Shaping a Minibinder Against a Hydrogenase Formation Chaperone

Let's begin with a methionine. It sits on a helix of our target, a HypC/HybG/HupF family hydrogenase formation chaperone from a Chloroflexota bacterium, and every helix of our 80-residue minibinder reaches toward it. All the structures and binding effects here are computed, and none is measured.

Here is the target: MCLVLPSRVVALGDNQVEVELADGQRAVVDATLKPDLSVGDYVLVDRGIVVDSIAADEAQVILSMYREIGELLEAEDARA

And here is the starting binder: HRRRRRYLRIIRFIVRAFEQILRAAGHVSPRAKRRLRRLMAKYARRYRRFLVRKGLDEESIRFLIRQLLEGFDAVIDRLQ

Co-folded model of the target and the binder:
Amino acid sequence: MCLVLPSRVVALGDNQVEVELADGQRAVVDATLKPDLSVGDYVLVDRGIVVDSIAADEAQVILSMYREIGELLEAEDARA
Amino acid sequence: HRRRRRYLRIIRFIVRAFEQILRAAGHVSPRAKRRLRRLMAKYARRYRRFLVRKGLDEESIRFLIRQLLEGFDAVIDRLQ
Repeated sequence: MCLVLPSRVVALGDNQVEVELADGQRAVVDATLKPDLSVGDYVLVDRGIVVDSIAADEAQVILSMYREIGELLEAEDARA
Repeated sequence: HRRRRRYLRIIRFIVRAFEQILRAAGHVSPRAKRRLRRLMAKYARRYRRFLVRKGLDEESIRFLIRQLLEGFDAVIDRLQ
């Protein structure tokens, strides 16, 4: 849960948002620094606090990279 | 240079996430390291094209991509 990966906002709360993490799990994070988030926005979260929002196209670039890294590492482990 | 600083923060988050993923994998073989370097070079070129589409100046793009590649290489070099 310490990974700095883009997370998608799925619900809005009072100074908080619920996000869907890259692995599909959900977390509630502090949104005080970004009060104007909407459902569907992508955010960067650091230590439970939203520190930035990014465009969906940027989020997709980042997430696809990490997906390919994970696939590479899994494939290398399978070669044992 | 405010846009340069924003993207530099995002790149630092990307590199930290890369490091966390690789440390969680434990051992990363020399073969896997070579494949990771090639994969990271591919994604640096993709990220460069993304920055061009966002309209950043060429000097900023060159600086940011250098930071991304140096960050990736430093992480791989620190792995045992």

That methionine is the target's M65, touched by binder residues I14, M40, Y43 and F72. It belongs to a hydrophobic stripe that includes target I62, I69 and L72, bordered by acidic residues such as D52, E58, E68 and E76. We mutate only the binder, and compare each variant with the best design so far, the baseline.

1. Applied to the baseline, K54F is predicted to be binding-neutral. This helix 2 lysine gives up a salt bridge with target D57, while the phenylalanine leans against target E58. Perhaps the trade is even. We keep the starting design.

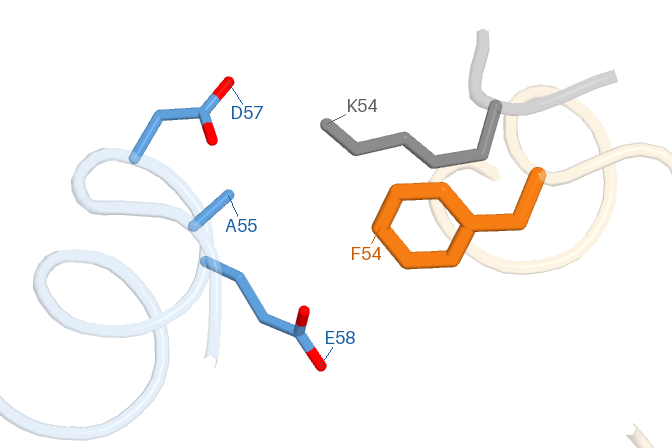
K54F beside target D57 and E58, with the old side chain gray, the new one orange and target residues blue. Each close-up shows one of several predicted models, with close polar atoms joined by dashes; the description keeps to bonds found in a majority of the models.

2. The F18L and R35K variant's predicted affinity probably stays level with the baseline. Leucine still meets target I69, and lysine preserves both the packing against target L72 and the salt bridge with E76. Neither conservative swap is kept.

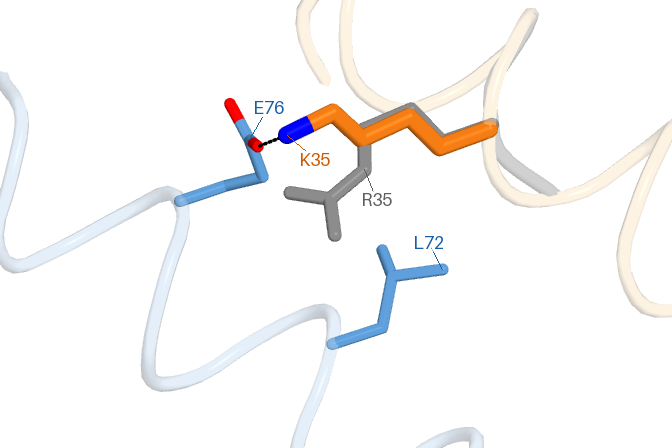
R35K with target L72 and E76.

3. The likely effect of F18Y with K42R is that modelled binding gets stronger. Tyrosine retains the contact with target I69, whereas position 42 loses its salt bridge with target E68. Elsewhere, binder Y7 and Y43 gain hydrogen bonds to target E58 and the V61 backbone, respectively. We can't credit either mutation alone, and both enter the baseline.

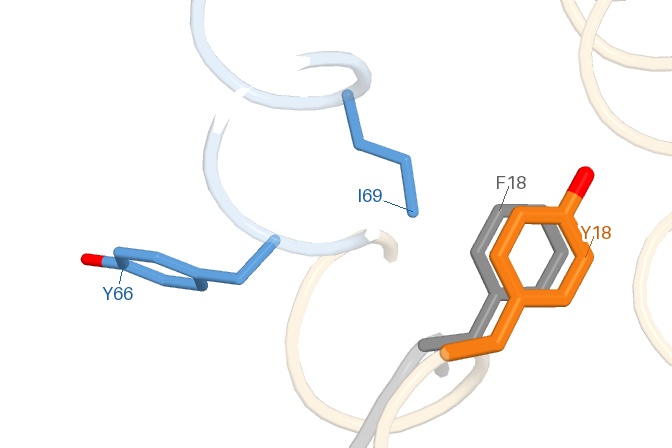
F18Y with target Y66 and I69.

4. Consider Y43Q with R46L, both on helix 2. Predicted affinity is neither raised nor lowered. Glutamine leaves target V61 but hydrogen-bonds to target E68 and the M65 backbone. Leucine drops the arginine's links to target S64 and E68, while binder R42 takes over that salt bridge, possibly compensating. The baseline stands.

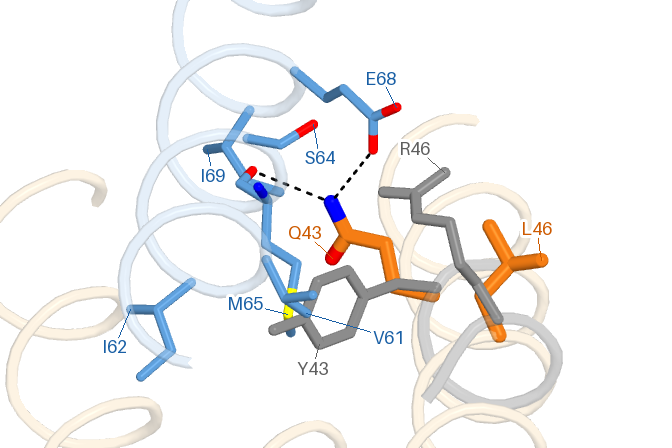
Y43Q and R46L with target V61, S64, M65 and E68.

5. M40F versus the baseline: much weaker predicted binding. The ring touches target M65 and I69, just as methionine does, but binder I14 loses M65, and binder Y7 and Y43 lose their hydrogen bonds. A rigid, bulky ring may disturb the surrounding fit, and we keep methionine.

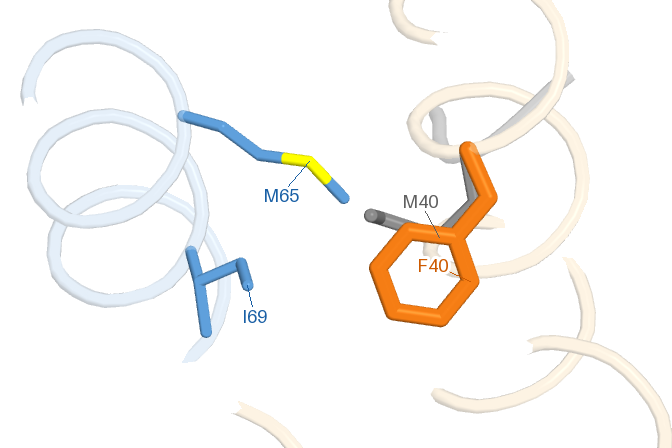
M40F with target M65 and I69.

6. Applied to the baseline, R23K with L36D is predicted to strongly disfavor binding. Position 23 has no lasting contact with the target either way, but position 36 loses its hold on target L72. Placing a charge beside the hydrophobic stripe is the plausible cost, though it isn't tested alone. Both are discarded.

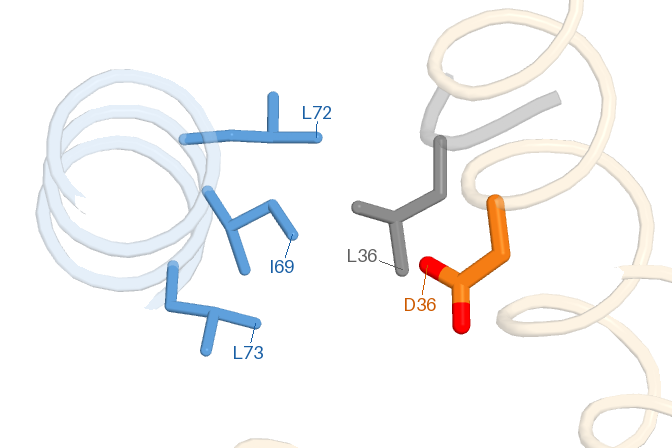
L36D with target I69, L72 and L73.

7. The I10V and L39I variant's computed affinity probably sinks below the baseline. Position 10 only grazes the target before and after, while position 39 keeps target E68 and L72 but loses I69. Binder Y7 and R46 also lose polar links. The cause is hard to assign, and neither mutation stays.

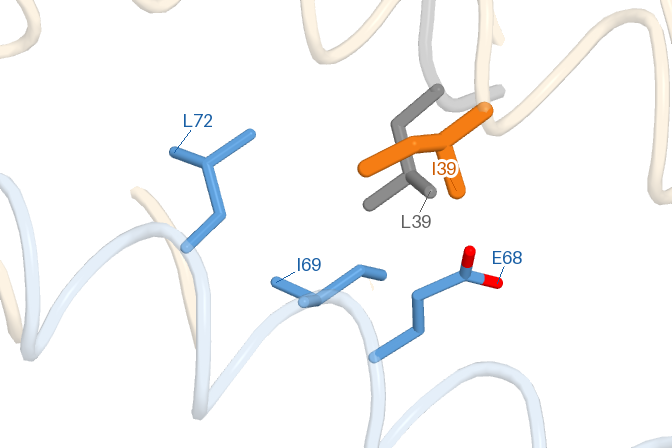
L39I with target E68, I69 and L72.

8. The expected effect of R6E with R35M is weaker binding. Position 6 loses its salt bridge with target E58 and its hydrogen bond to the S53 backbone. Methionine still rests on target L72 but cannot pair with E76. Giving up positive charge along this acidic border seems costly, so both arginines remain.

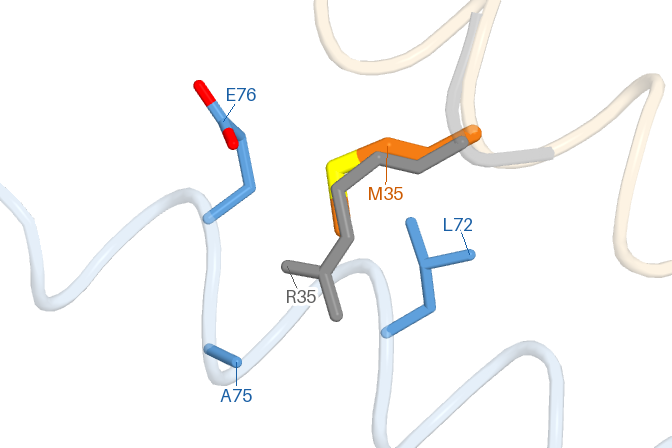
R35M with target L72, A75 and E76.

9. Consider R31T with F50Q. Relative to the baseline, modelled affinity is about unchanged. Threonine forfeits a salt bridge with target E76 but also removes a positive charge near target R79, and those effects may cancel. Glutamine keeps target E58 while releasing D57 and V61. We adopt neither.

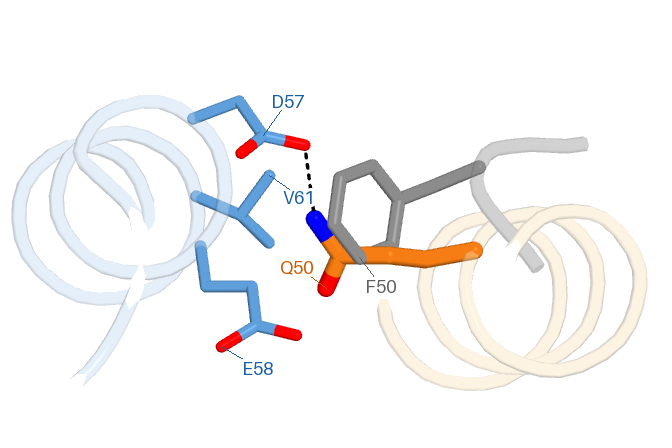
F50Q with target D57, E58 and V61.

10. R6K, F13M and R46E versus the baseline: weaker, by prediction. Lysine holds the target's S53 backbone but loses E58, and methionine still covers target V4 and L44. Glutamate loses the links to target S64 and E68, and may be repelled by the latter. We can't separate these effects, and the baseline holds.

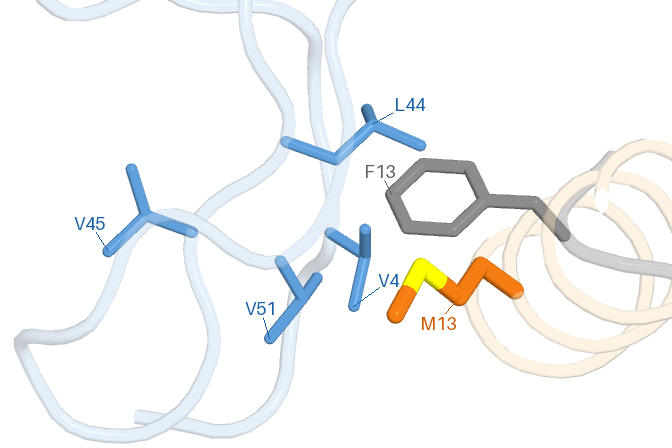
F13M with target V4, L44, V45 and V51.

11. Applied to the baseline, I10L with M40F heavily disfavors computed binding. Position 10 still makes only glancing contact. The ring at 40 touches target I69 but not M65, and binder I14 again loses M65. This echoes M40F alone, suggesting the same poor fit. We drop both.

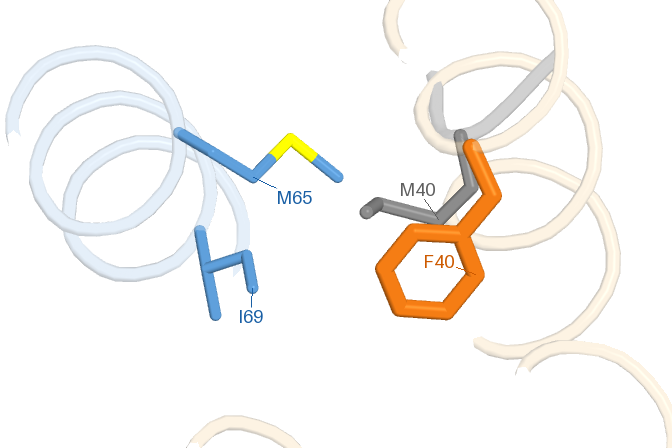
M40F beside target M65 and I69.

12. The I21R, L39R and Y43F variant's predicted affinity probably rises above the baseline. R21 keeps target Y66 and I69 and trades L3 for L73, while R39 retains only target L72. F43 stays against target V61 and M65 without the tyrosine's hydrogen bond. Arginine's long stem can pack while its charge suits an acidic surface, which may help, but the credit belongs to the set. All three join the baseline.

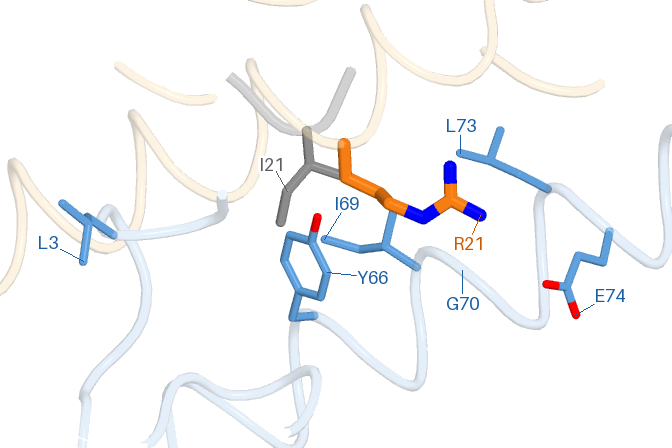
I21R with target L3, Y66, I69 and L73.

13. The likely effect of F50T is that modelled binding gets neither stronger nor weaker. The smaller threonine loses the ring's contacts with target D57, E58 and V61, so this packing appears dispensable. With no gain, we keep phenylalanine.

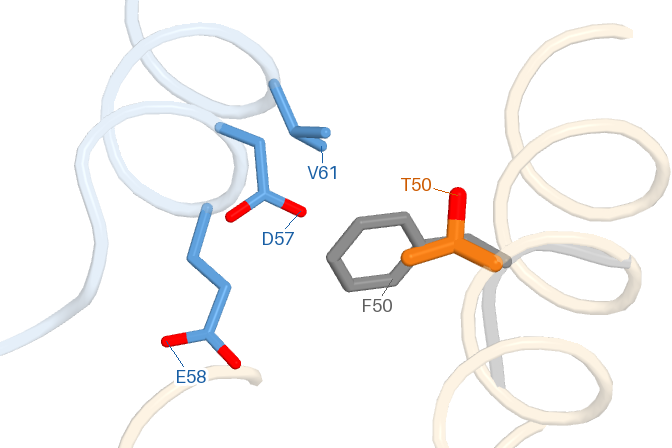
F50T with target D57, E58 and V61.

14. Consider L22E, on helix 1. Predicted affinity is sharply lowered. Leucine only brushes target I69 and L73, whereas glutamate settles against L73. A carboxylate presumably pays to leave water for such greasy surroundings. Binder F13 and A17 also lose contacts, and leucine stays.

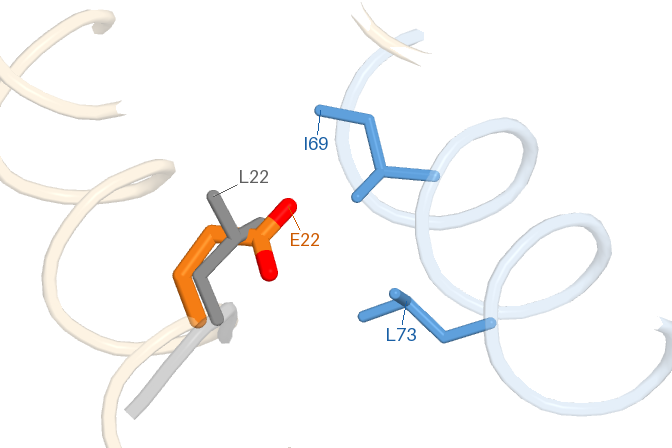
L22E with target I69 and L73.

15. A17G versus the baseline: weaker computed binding. Alanine's methyl group nestles against target V4 and Y66, which glycine hardly reaches. Glycine may also loosen helix 1, where binder R21 loses target I69 and L73. We retain alanine.

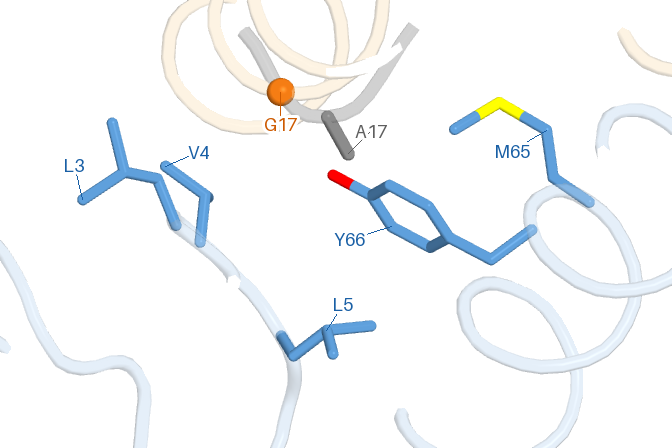
A17G with target V4 and Y66.

16. Applied to the baseline, F72L is expected to disfavor binding. Phenylalanine reaches from helix 3 to target M65, and leucine falls short. Binder M40 loses M65 too, suggesting that the ring supports the packing around it. F72 remains.

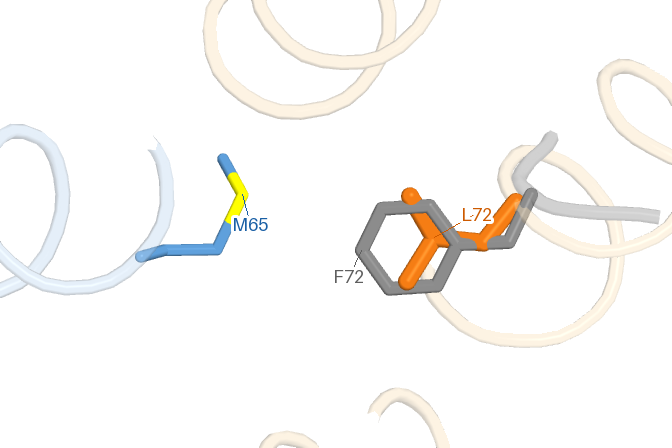
F72L with target M65.

17. The R6K variant's modelled affinity probably rises above the baseline. Lysine keeps the salt bridge with target D52 and the hydrogen bond to the S53 backbone, but loses E58, so its own contacts don't explain the gain. Its neighbors might: binder R9 gains a hydrogen bond to the target's V51 backbone, and binder I10 now packs against target I62. We keep it. The decline in variant 10 may therefore reflect the accompanying mutations or the different baseline.

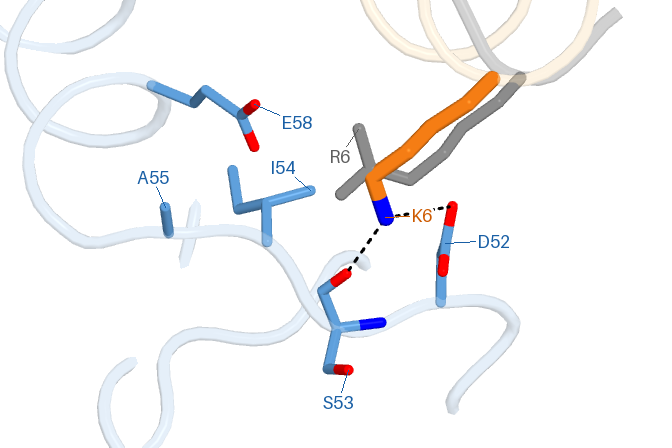
R6K with target D52, S53 and E58.

That last variant is our best overall. It carries R6K, F18Y, I21R, L39R, K42R and Y43F, its interface is modelled with confidence, and it is predicted to bind far better than the start.

Here is its sequence: HRRRRKYLRIIRFIVRAYEQRLRAAGHVSPRAKRRLRRRMARFARRYRRFLVRKGLDEESIRFLIRQLLEGFDAVIDRLQ

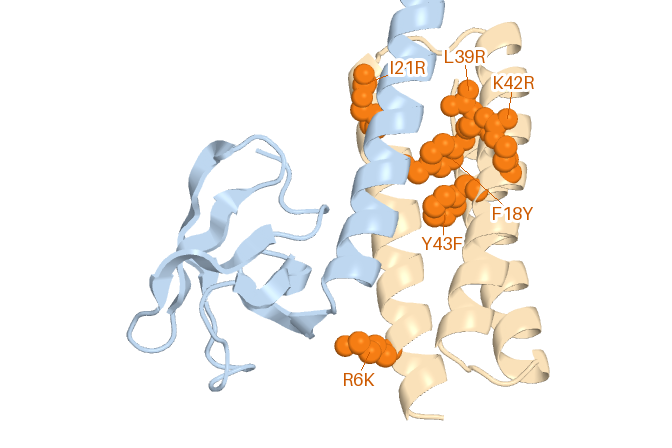
The final complex, with the target pale blue, the binder pale orange and side chains that differ from the start as orange spheres.

So what does this target want? At the center, the predictions favor closely fitted hydrophobic side chains around target M65 and I69: a flexible methionine at binder position 40 and a phenylalanine at 72, accompanied by I14 and aromatic rings at 18 and 43. Binder F13 covers the target's strands, and alanine is preferred to glycine at 17, beside target Y66.

Around that center, they favor positive charge. Lysine at binder position 6 faces target D52, while binder R35 and R46 pair with target E76 and E68. Arginines at 21 and 39 fit too, though they are tested only in combination. Binder positions 31, 50 and 54 appear more forgiving.

Finally, the predictions argue against a bulky ring at binder position 40, against trimming 17 or 72, and against acidic side chains near the hydrophobic stripe, clearly at 22 and probably at 36. Acids at 6 and 46, facing the target's own negative charges, also look unfavorable, although that evidence comes from combined mutations.